Designing a minibinder against a bacterial YdhG-like protein

The site on this bacterial YdhG-like domain-containing protein posed a mixed chemical problem. Aromatic and aliphatic side chains on its strands and loops offered a nonpolar surface, while neighboring loops and helices carried lysines, arginines and hydrogen-bonding groups. An 83-residue helical minibinder had to accommodate both.

Target sequence: MNPKVDRFFNEAARWKEEYIAMRTIALECNLREELKWGYPCYVYEGKNIVLIHGFKHYCGLLFFKGALLKDPKGILTRQSENVQAQRQVRFTNVREIRKLRKTLKEYIREAVEAEEAGLKVPKKKTSDYPVAPEFQKRLDRNKALQAAFNALTPGRQRGYLFYFSQAKQSKTREARVERCIPRILEGKGLDD

Starting binder: MVTEEEVKEVLRELKEEGVTDPYDVLERLFERFGYDPSPFAMFVAVGPEAGEEKYEEEQGKPYESAPPAAKLILRLFLDYFDE

Predicted starting complex, target first:
């Protein structure tokens, strides 16, 4: 029994039912419950497996090495390309959590197995990312933009490349590039 | 006052010690300079934009009002793992 963790659940107002449902699922997986960074964190042999958290418009279960999970249900969300390891499953009501109970337990067990196997999340290099043609055209025509982009940290570079290429339509990719050029010229990343 | 050089030196020390997990580095780095890492831990998990939103929700005040030294430490930390 950890009084700090119990207090988190007792004092929760927003998402309280959702938090408790996620807690029940995590505890069914024989994980140790700790409070880390103000949130309930579920640990296997010193390794962080999942964490319960909430935002204004959703709550969720964070998988510390979610990138290693197969995710056959397609429910893991990656916040941005700069978040290489972590994934989250997002909820807006307790019903969603209860419906996914078996799936979440399977994901948690898979995460534990990945830790037991010593698996690590591989880092992707910037050169592994496609450059959207719409962005390449602007780089080719604007030496200041090219210099500013090359001066960004690799993670900031990858964030832009992913954001531009994620759009399916050329018009959307062009709009994204146009919007971001001032930020790139200022030396800022997508999320700065 | 915390300087960029001091922060980079601590990051280099942690690297030499074999401390590679971002959450372990975050905790060690912030605590070395006397700052609580907890308000900033979600930046690792959800990135800067969502991390700032989480900071504001939890602290009840804008991210811009966070201690300047803590923001410098966080920025250099995030840049470090960008490499």
């Amino acid at each position: 029994m950890n009084p700090k963790v119990d207090r988190f659940f007792n004092e929760a107002a927003r998402w309280k039912e959702e938090y408790i449902a996620m807690r029940t699922i995590a505890l069914e997986c024989n994980l140790r419950e700790e409070l880390k960074w103000g949130y309930p964190c579920y640990v296997y042999e010193g390794k962080n497996i999942v964490l319960i958290h909430g935002f204004k418009h959703y709550c969720g279960l964070l998988f510390f090495k979610g990138a290693l999970l197969k995710d056959p249900k397609g429910i893991l969300t990656r916040q941005s390309e700069n978040v290489q390891a972590q994934r989250q499953v997002r909820f807006t009501n307790v019903r969603e959590i209860r419906k996914l109970r078996k799936t979440l337990k399977e994901y948690i067990r898979e995460a534990v197995e990945a830790e037991e196997a010593g698996l690590k999340v591989p880092k992707k290099k910037t050169s592994d990312y496609p450059v959207a043609p719409e962005f390449q055209k602007r780089l080719d025509r604007n030496k200041a933009l090219q210099a500013a982009f090359n001066a960004l940290t690799p993670g900031r570079q990858r964030g832009y490349l992913f954001y531009f290429s994620q759009a399916k339509q050329s018009k959307t990719r062009e709009a994204r590039v146009e919007r971001c050029i001032p930020r790139i010229l200022e030396g800022k990343g997508l999320d700065d | 006052m915390v300087t960029e050089e001091e922060v980079k030196e601590v990051l280099r020390e942690l690297k030499e010690e074999g401390v590679t997990d971002p959450y372990d580095v975050l905790e060690r780095l912030f605590e070395r300079f006397g700052y609580d890492p907890s308000p900033f831990a979600m930046f690792v998990a959800v990135g800067p934009e969502a991390g700032e939103e989480k900071y504001e929700e939890e602290q009840g005040k804008p991210y811009e009002s966070a201690p300047p030294a803590a923001k410098l430490i966080l920025r250099l930390f995030l840049d470090y793992f960008d490499e």

All structures and binding changes described here were computed by structure prediction, and none was measured. Each design was made from, and compared with, the best so far, called the reference. Initially this was the starting binder.

The M42L variant, set against the reference, was a weaker predicted binder. M42, in binder helix 3, had rested against target Y39, H53 and F55, whereas the leucine design could not be placed reliably. A flexible, unbranched chain may fit among these rings better than a branched one.

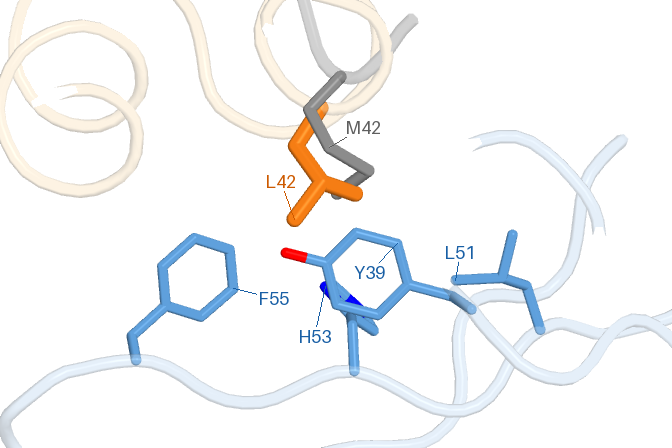
M42L is shown with target Y39, L51, H53 and F55, with the old side chain gray, the new one orange and target residues blue. Dashes in these pictures mark polar contacts in a single prediction; the description keeps to bonds found in a majority of the models.

For Y23E, predicted binding was far weaker than that of the reference. The tyrosine in binder helix 2 had packed against target W37 and F64, and no dependable binding mode remained. Glutamate probably removed useful ring packing while bringing charge to a nonpolar surface.

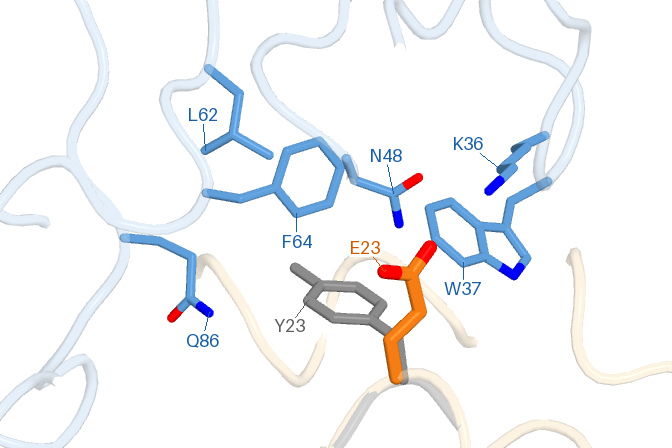
Y23E is overlaid on the earlier pose near target W37, L62, F64 and Q86.

The binder with K54Y was predicted to fall far short of the reference. K54, in binder helix 4, had lain along target Y39 and F55, hydrogen bonding to Y39 and the backbone of target G54. The variant's placement was uncertain, perhaps because a rigid ring could not follow the path of the slender lysine.

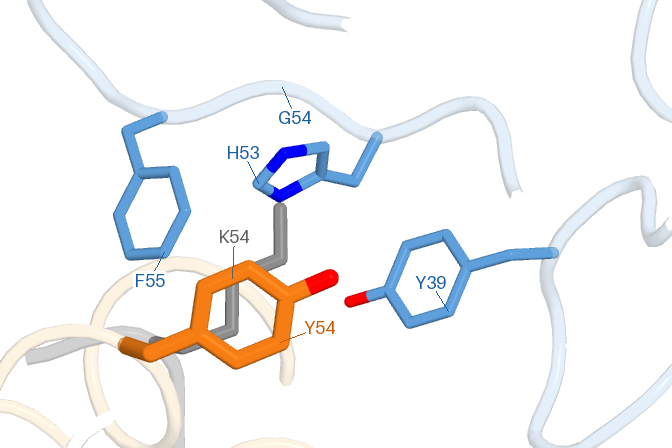
K54Y is overlaid on the earlier pose near target Y39, H53, G54 and F55.

E27F brought a large loss in predicted binding. The glutamate in binder helix 2 had both touched and hydrogen bonded to target W37. Phenylalanine cannot make that bond, which may explain why no convincing complex emerged.

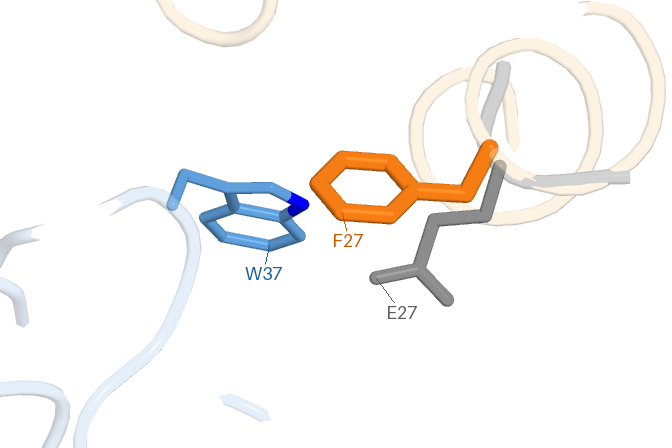
E27F is overlaid on the earlier pose beside target W37.

The variant combining D82E and E83R was a far weaker predicted binder, with no reliable placement. In the binder's tail, D82 had hydrogen bonded to target T153, G155, R156 and R158, and E83 had touched target P154. Adding arginine near target arginines may have been unfavorable, but neither mutation was tested alone.

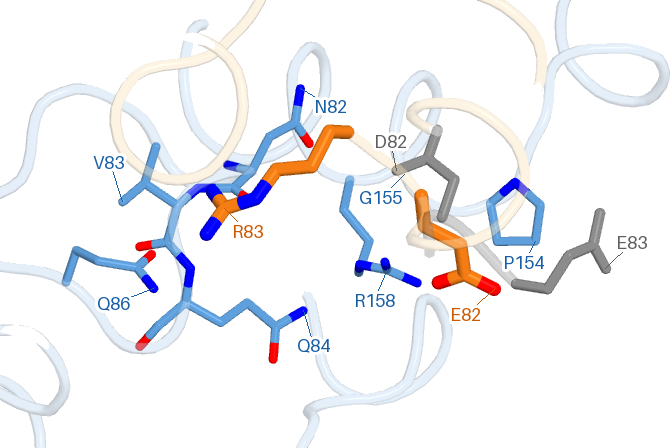
D82E and E83R are overlaid on the earlier pose near target Q84, P154, G155 and R158.

With T20D, modelled binding was stronger, and this design became the reference. Neither residue at this binder loop position made a steady target contact, and binder K54 lost its hydrogen bond to target Y39, so the contacts did not explain the gain. Longer-range attraction to target lysines was one possibility.

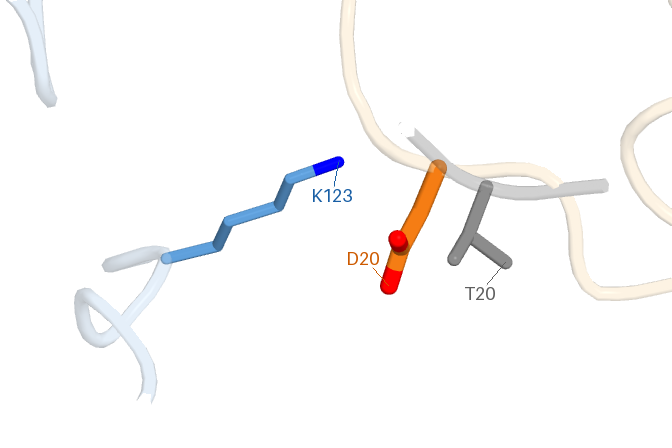
T20D is shown with target K123.

The binder with F81W and D82L was predicted to outbind the reference, and both mutations were carried forward. F81 had only grazed target K123, whereas W81 packed against it. L82 exchanged aspartate's hydrogen bonds to target T153 and G155 for packing against target Q84, K123 and R158. Elsewhere, binder D20 gained a salt bridge to target K120 and binder A50 met target F55, although binder K15 approached the like charge of target K125. The tail may have benefited from covering the hydrocarbon stems of basic side chains, but this comparison could not divide the credit.

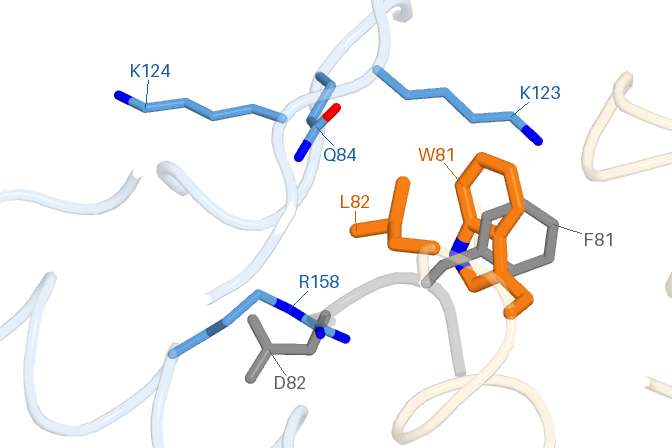
F81W and D82L are shown near target Q84, K123, K124 and R158, with the old binder overlaid on the new pose.

W81I was about neutral for predicted binding and was not retained. Isoleucine lost the packing against target K123, while binder L82 gained contact with target N82 and a backbone hydrogen bond to target R158. These adjustments, with the separation of binder K15 from target K125, may have compensated.

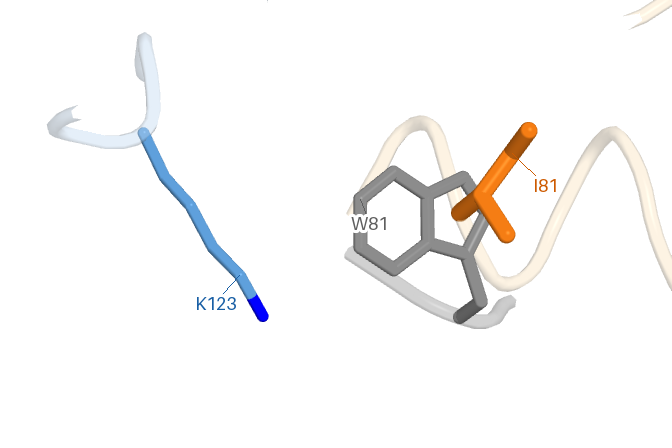
W81I is shown with target K123.

The E27D variant was a stronger predicted binder and became the reference. Aspartate kept both the packing and the hydrogen bond with target W37, while binder E58 stopped packing against target Y39. The contacts offered no clear explanation, though a shorter side chain might give up less freedom in making the same bond.

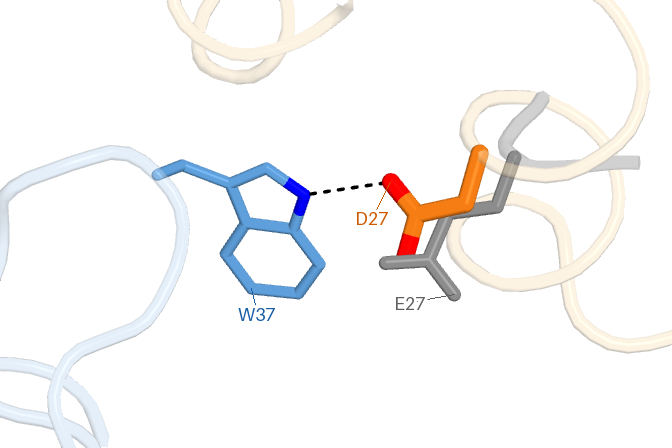
E27D is shown with target W37.

For A45I with D79P, computed binding was far weaker. In binder helix 3, isoleucine kept alanine's contact with target L62 and reached target W37. In helix 5, D79 had hydrogen bonded to target T153, G155 and R158, whereas proline lay against target G159 and F162. The binder shifted, losing its D20 salt bridge and its D27 packing. Proline, lacking both a carboxylate and an amide hydrogen, plausibly disrupted the polar network, although the bulkier isoleucine could also have contributed.

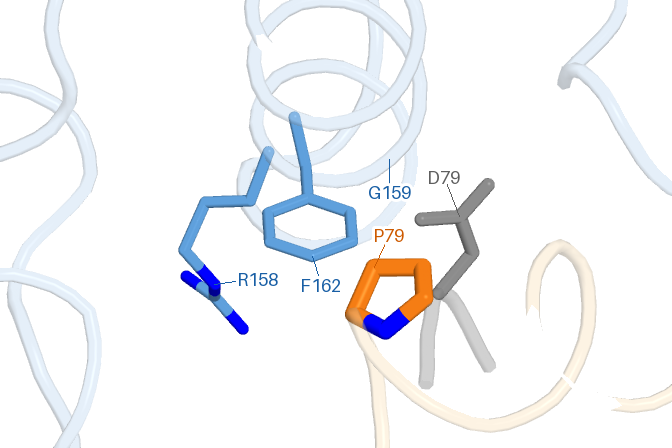
D79P is shown near target R158, G159 and F162, with the old binder overlaid on the new pose.

The binder with E58Y was predicted to underperform the reference by a wide margin. E58, in helix 4, had hydrogen bonded to target Y39, but tyrosine found no steady partner. The binder moved, and its K54 lost contact with target Y39 and G54, suggesting that the glutamate helped position this helix.

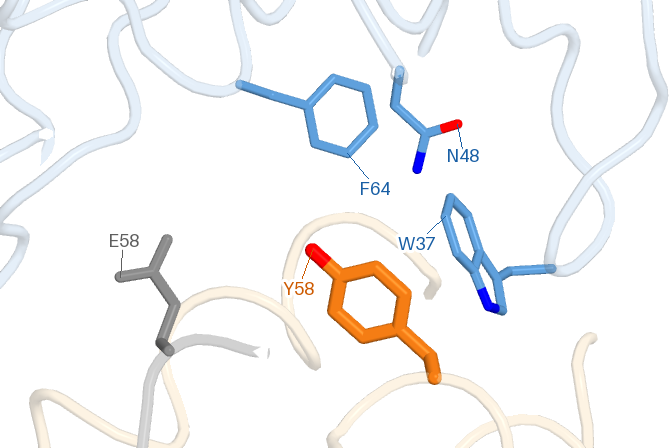
E58Y is shown with target W37, N48 and F64, with the old binder overlaid on the new pose.

A41K cost a great deal of predicted binding. The alanine in binder helix 3 had sat against target W37, and the lysine design had no trustworthy placement. There was probably little room for a long, charged chain.

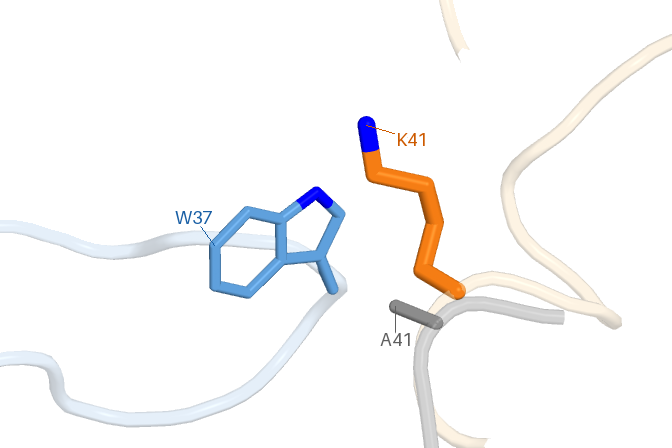
A41K is shown with target W37.

The E83F variant was a roughly equivalent predicted binder, so the reference stayed. The terminal glutamate had hydrogen bonded to target T126, touched target P154 and formed a salt bridge with target R158. Phenylalanine instead packed against target N82 and V83 and bonded to R158 through its backbone. These new contacts apparently offset the lost polar ones.

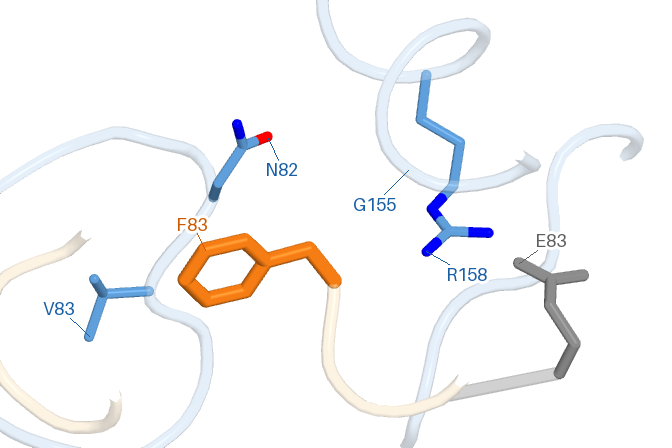
E83F is shown near target N82, V83, G155 and R158, with the old binder overlaid on the new pose.

With E83A, predicted binding was weaker than that of the reference. Alanine kept none of glutamate's steady contacts, and binder L78 and D79 lost their backbone hydrogen bonds to target R158. Since phenylalanine had been tolerated, the position seemed to need enough side chain to engage the target, whether charged or not.

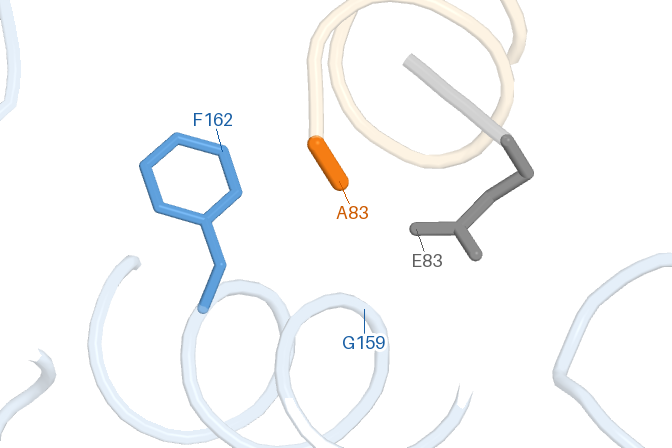
E83A is shown with target G159 and F162, with the old binder overlaid on the new pose.

The binder with L82D underperformed the reference in the prediction. Leucine had packed against target Q84 and K123, whereas the restored aspartate only brushed target K123 and K125. Backbone bonds from binder L78 and D79 to target R158 and G155, respectively, also disappeared. This reversal isolated a contribution from leucine and suggested that packing mattered more here than opposite charge.

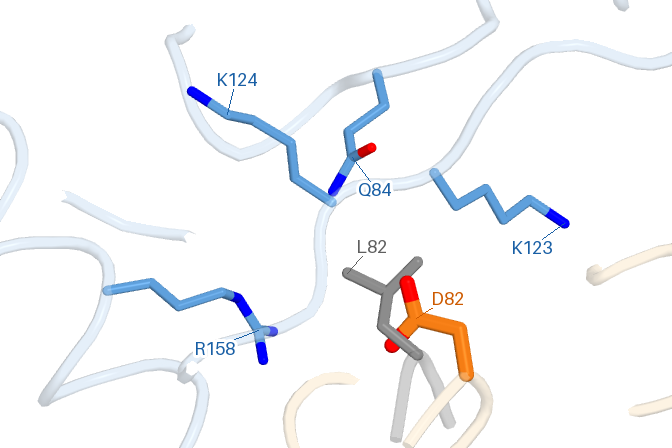
L82D is shown with target Q84, K123, K124 and R158.

E57K was a large setback for predicted binding. E57, in binder helix 4, had packed against target F55 and K56 and hydrogen bonded to the latter's backbone. Lysine scarcely reached target G54 and F55, and binder M42 traded target H53 for W37 and L51. The charge reversal probably both removed a bond acceptor and repelled target K56.

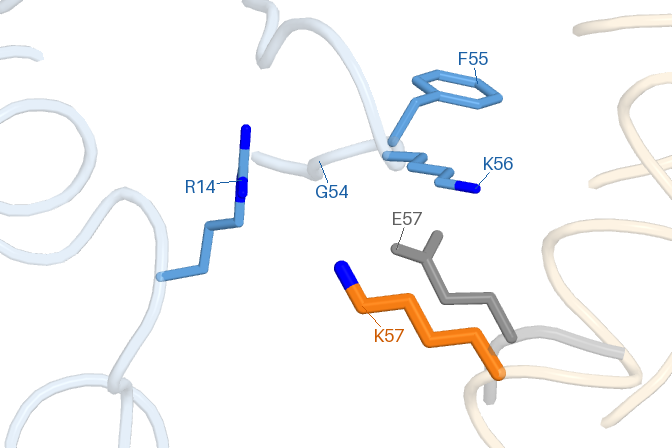
E57K is shown with target R14, G54, F55 and K56.

The variant with Y23L and E57D was a far weaker predicted binder. Leucine still met target W37 and F64 but lost tyrosine's contact with target Q86. Aspartate kept the charge yet lost the bond to the backbone of target K56, and binder K54 lost contacts with target Y39 and G54. Insufficient reach at either position could have been responsible.

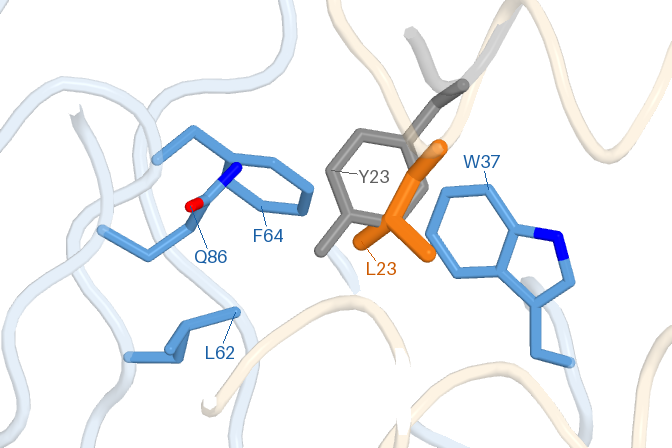
Y23L is shown with target W37, L62, F64 and Q86.

For Y23R with L78V, modelled binding was far weaker, and the complex was poorly defined. Y23 had covered target W37, F64 and Q86, while the backbone of L78, in binder helix 5, had bonded to target R158. Arginine may have suited the aromatic patch poorly, or valine may have unsettled the helix, but their effects were not separated.

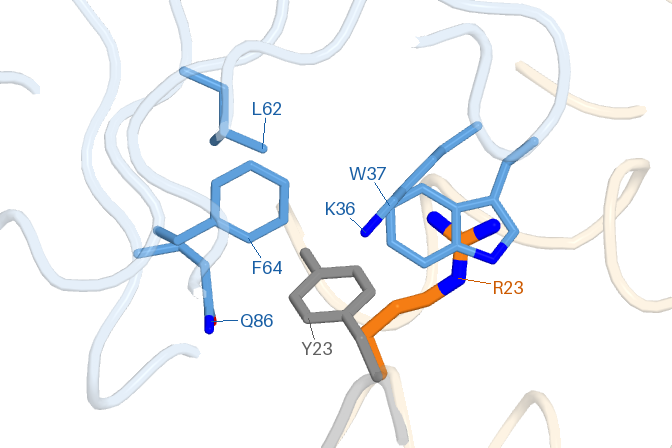
Y23R is overlaid on the earlier pose near target W37, L62, F64 and Q86.

The best design overall carried T20D, E27D, F81W and D82L. Its predicted binding was far stronger than that of the starting binder, and its interface was modelled with confidence.

Final binder: MVTEEEVKEVLRELKEEGVDDPYDVLDRLFERFGYDPSPFAMFVAVGPEAGEEKYEEEQGKPYESAPPAAKLILRLFLDYWLE

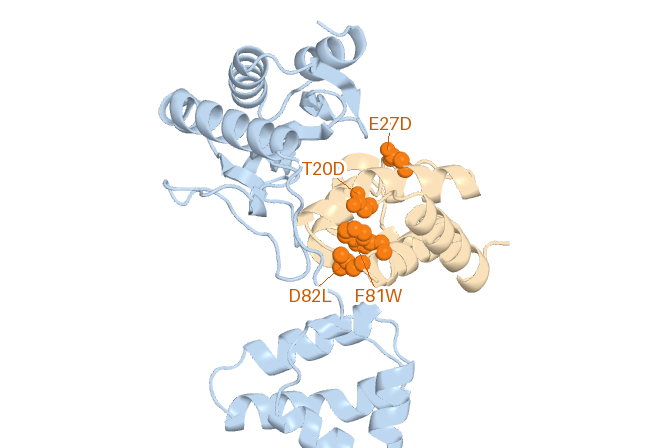
The final complex is shown with the target pale blue, the binder pale orange and the side chains that differ from the start as orange spheres.

The predictions favored a binder that surrounded target W37 with tyrosine at 23, a short hydrogen-bond acceptor at 27 and a small alanine at 41. Around target Y39, F55 and K56, they favored the binder's flexible M42, slender K54 and glutamates at 57 and 58. Toward the target's basic region, the preferred binder had aspartate at 20 and leucine at 82, with its L78 backbone and D79 supplying hydrogen bonds. Binder position 81 accepted tryptophan or isoleucine, and 83 accepted glutamate or phenylalanine. The predictions argued against charge at binder positions 23 and 41, aromatic replacements at 27, 54 and 58, leucine at 42, lysine at 57, aspartate at 82 and alanine at 83. Proline at 79 was also suspect, though it was tested only alongside another mutation.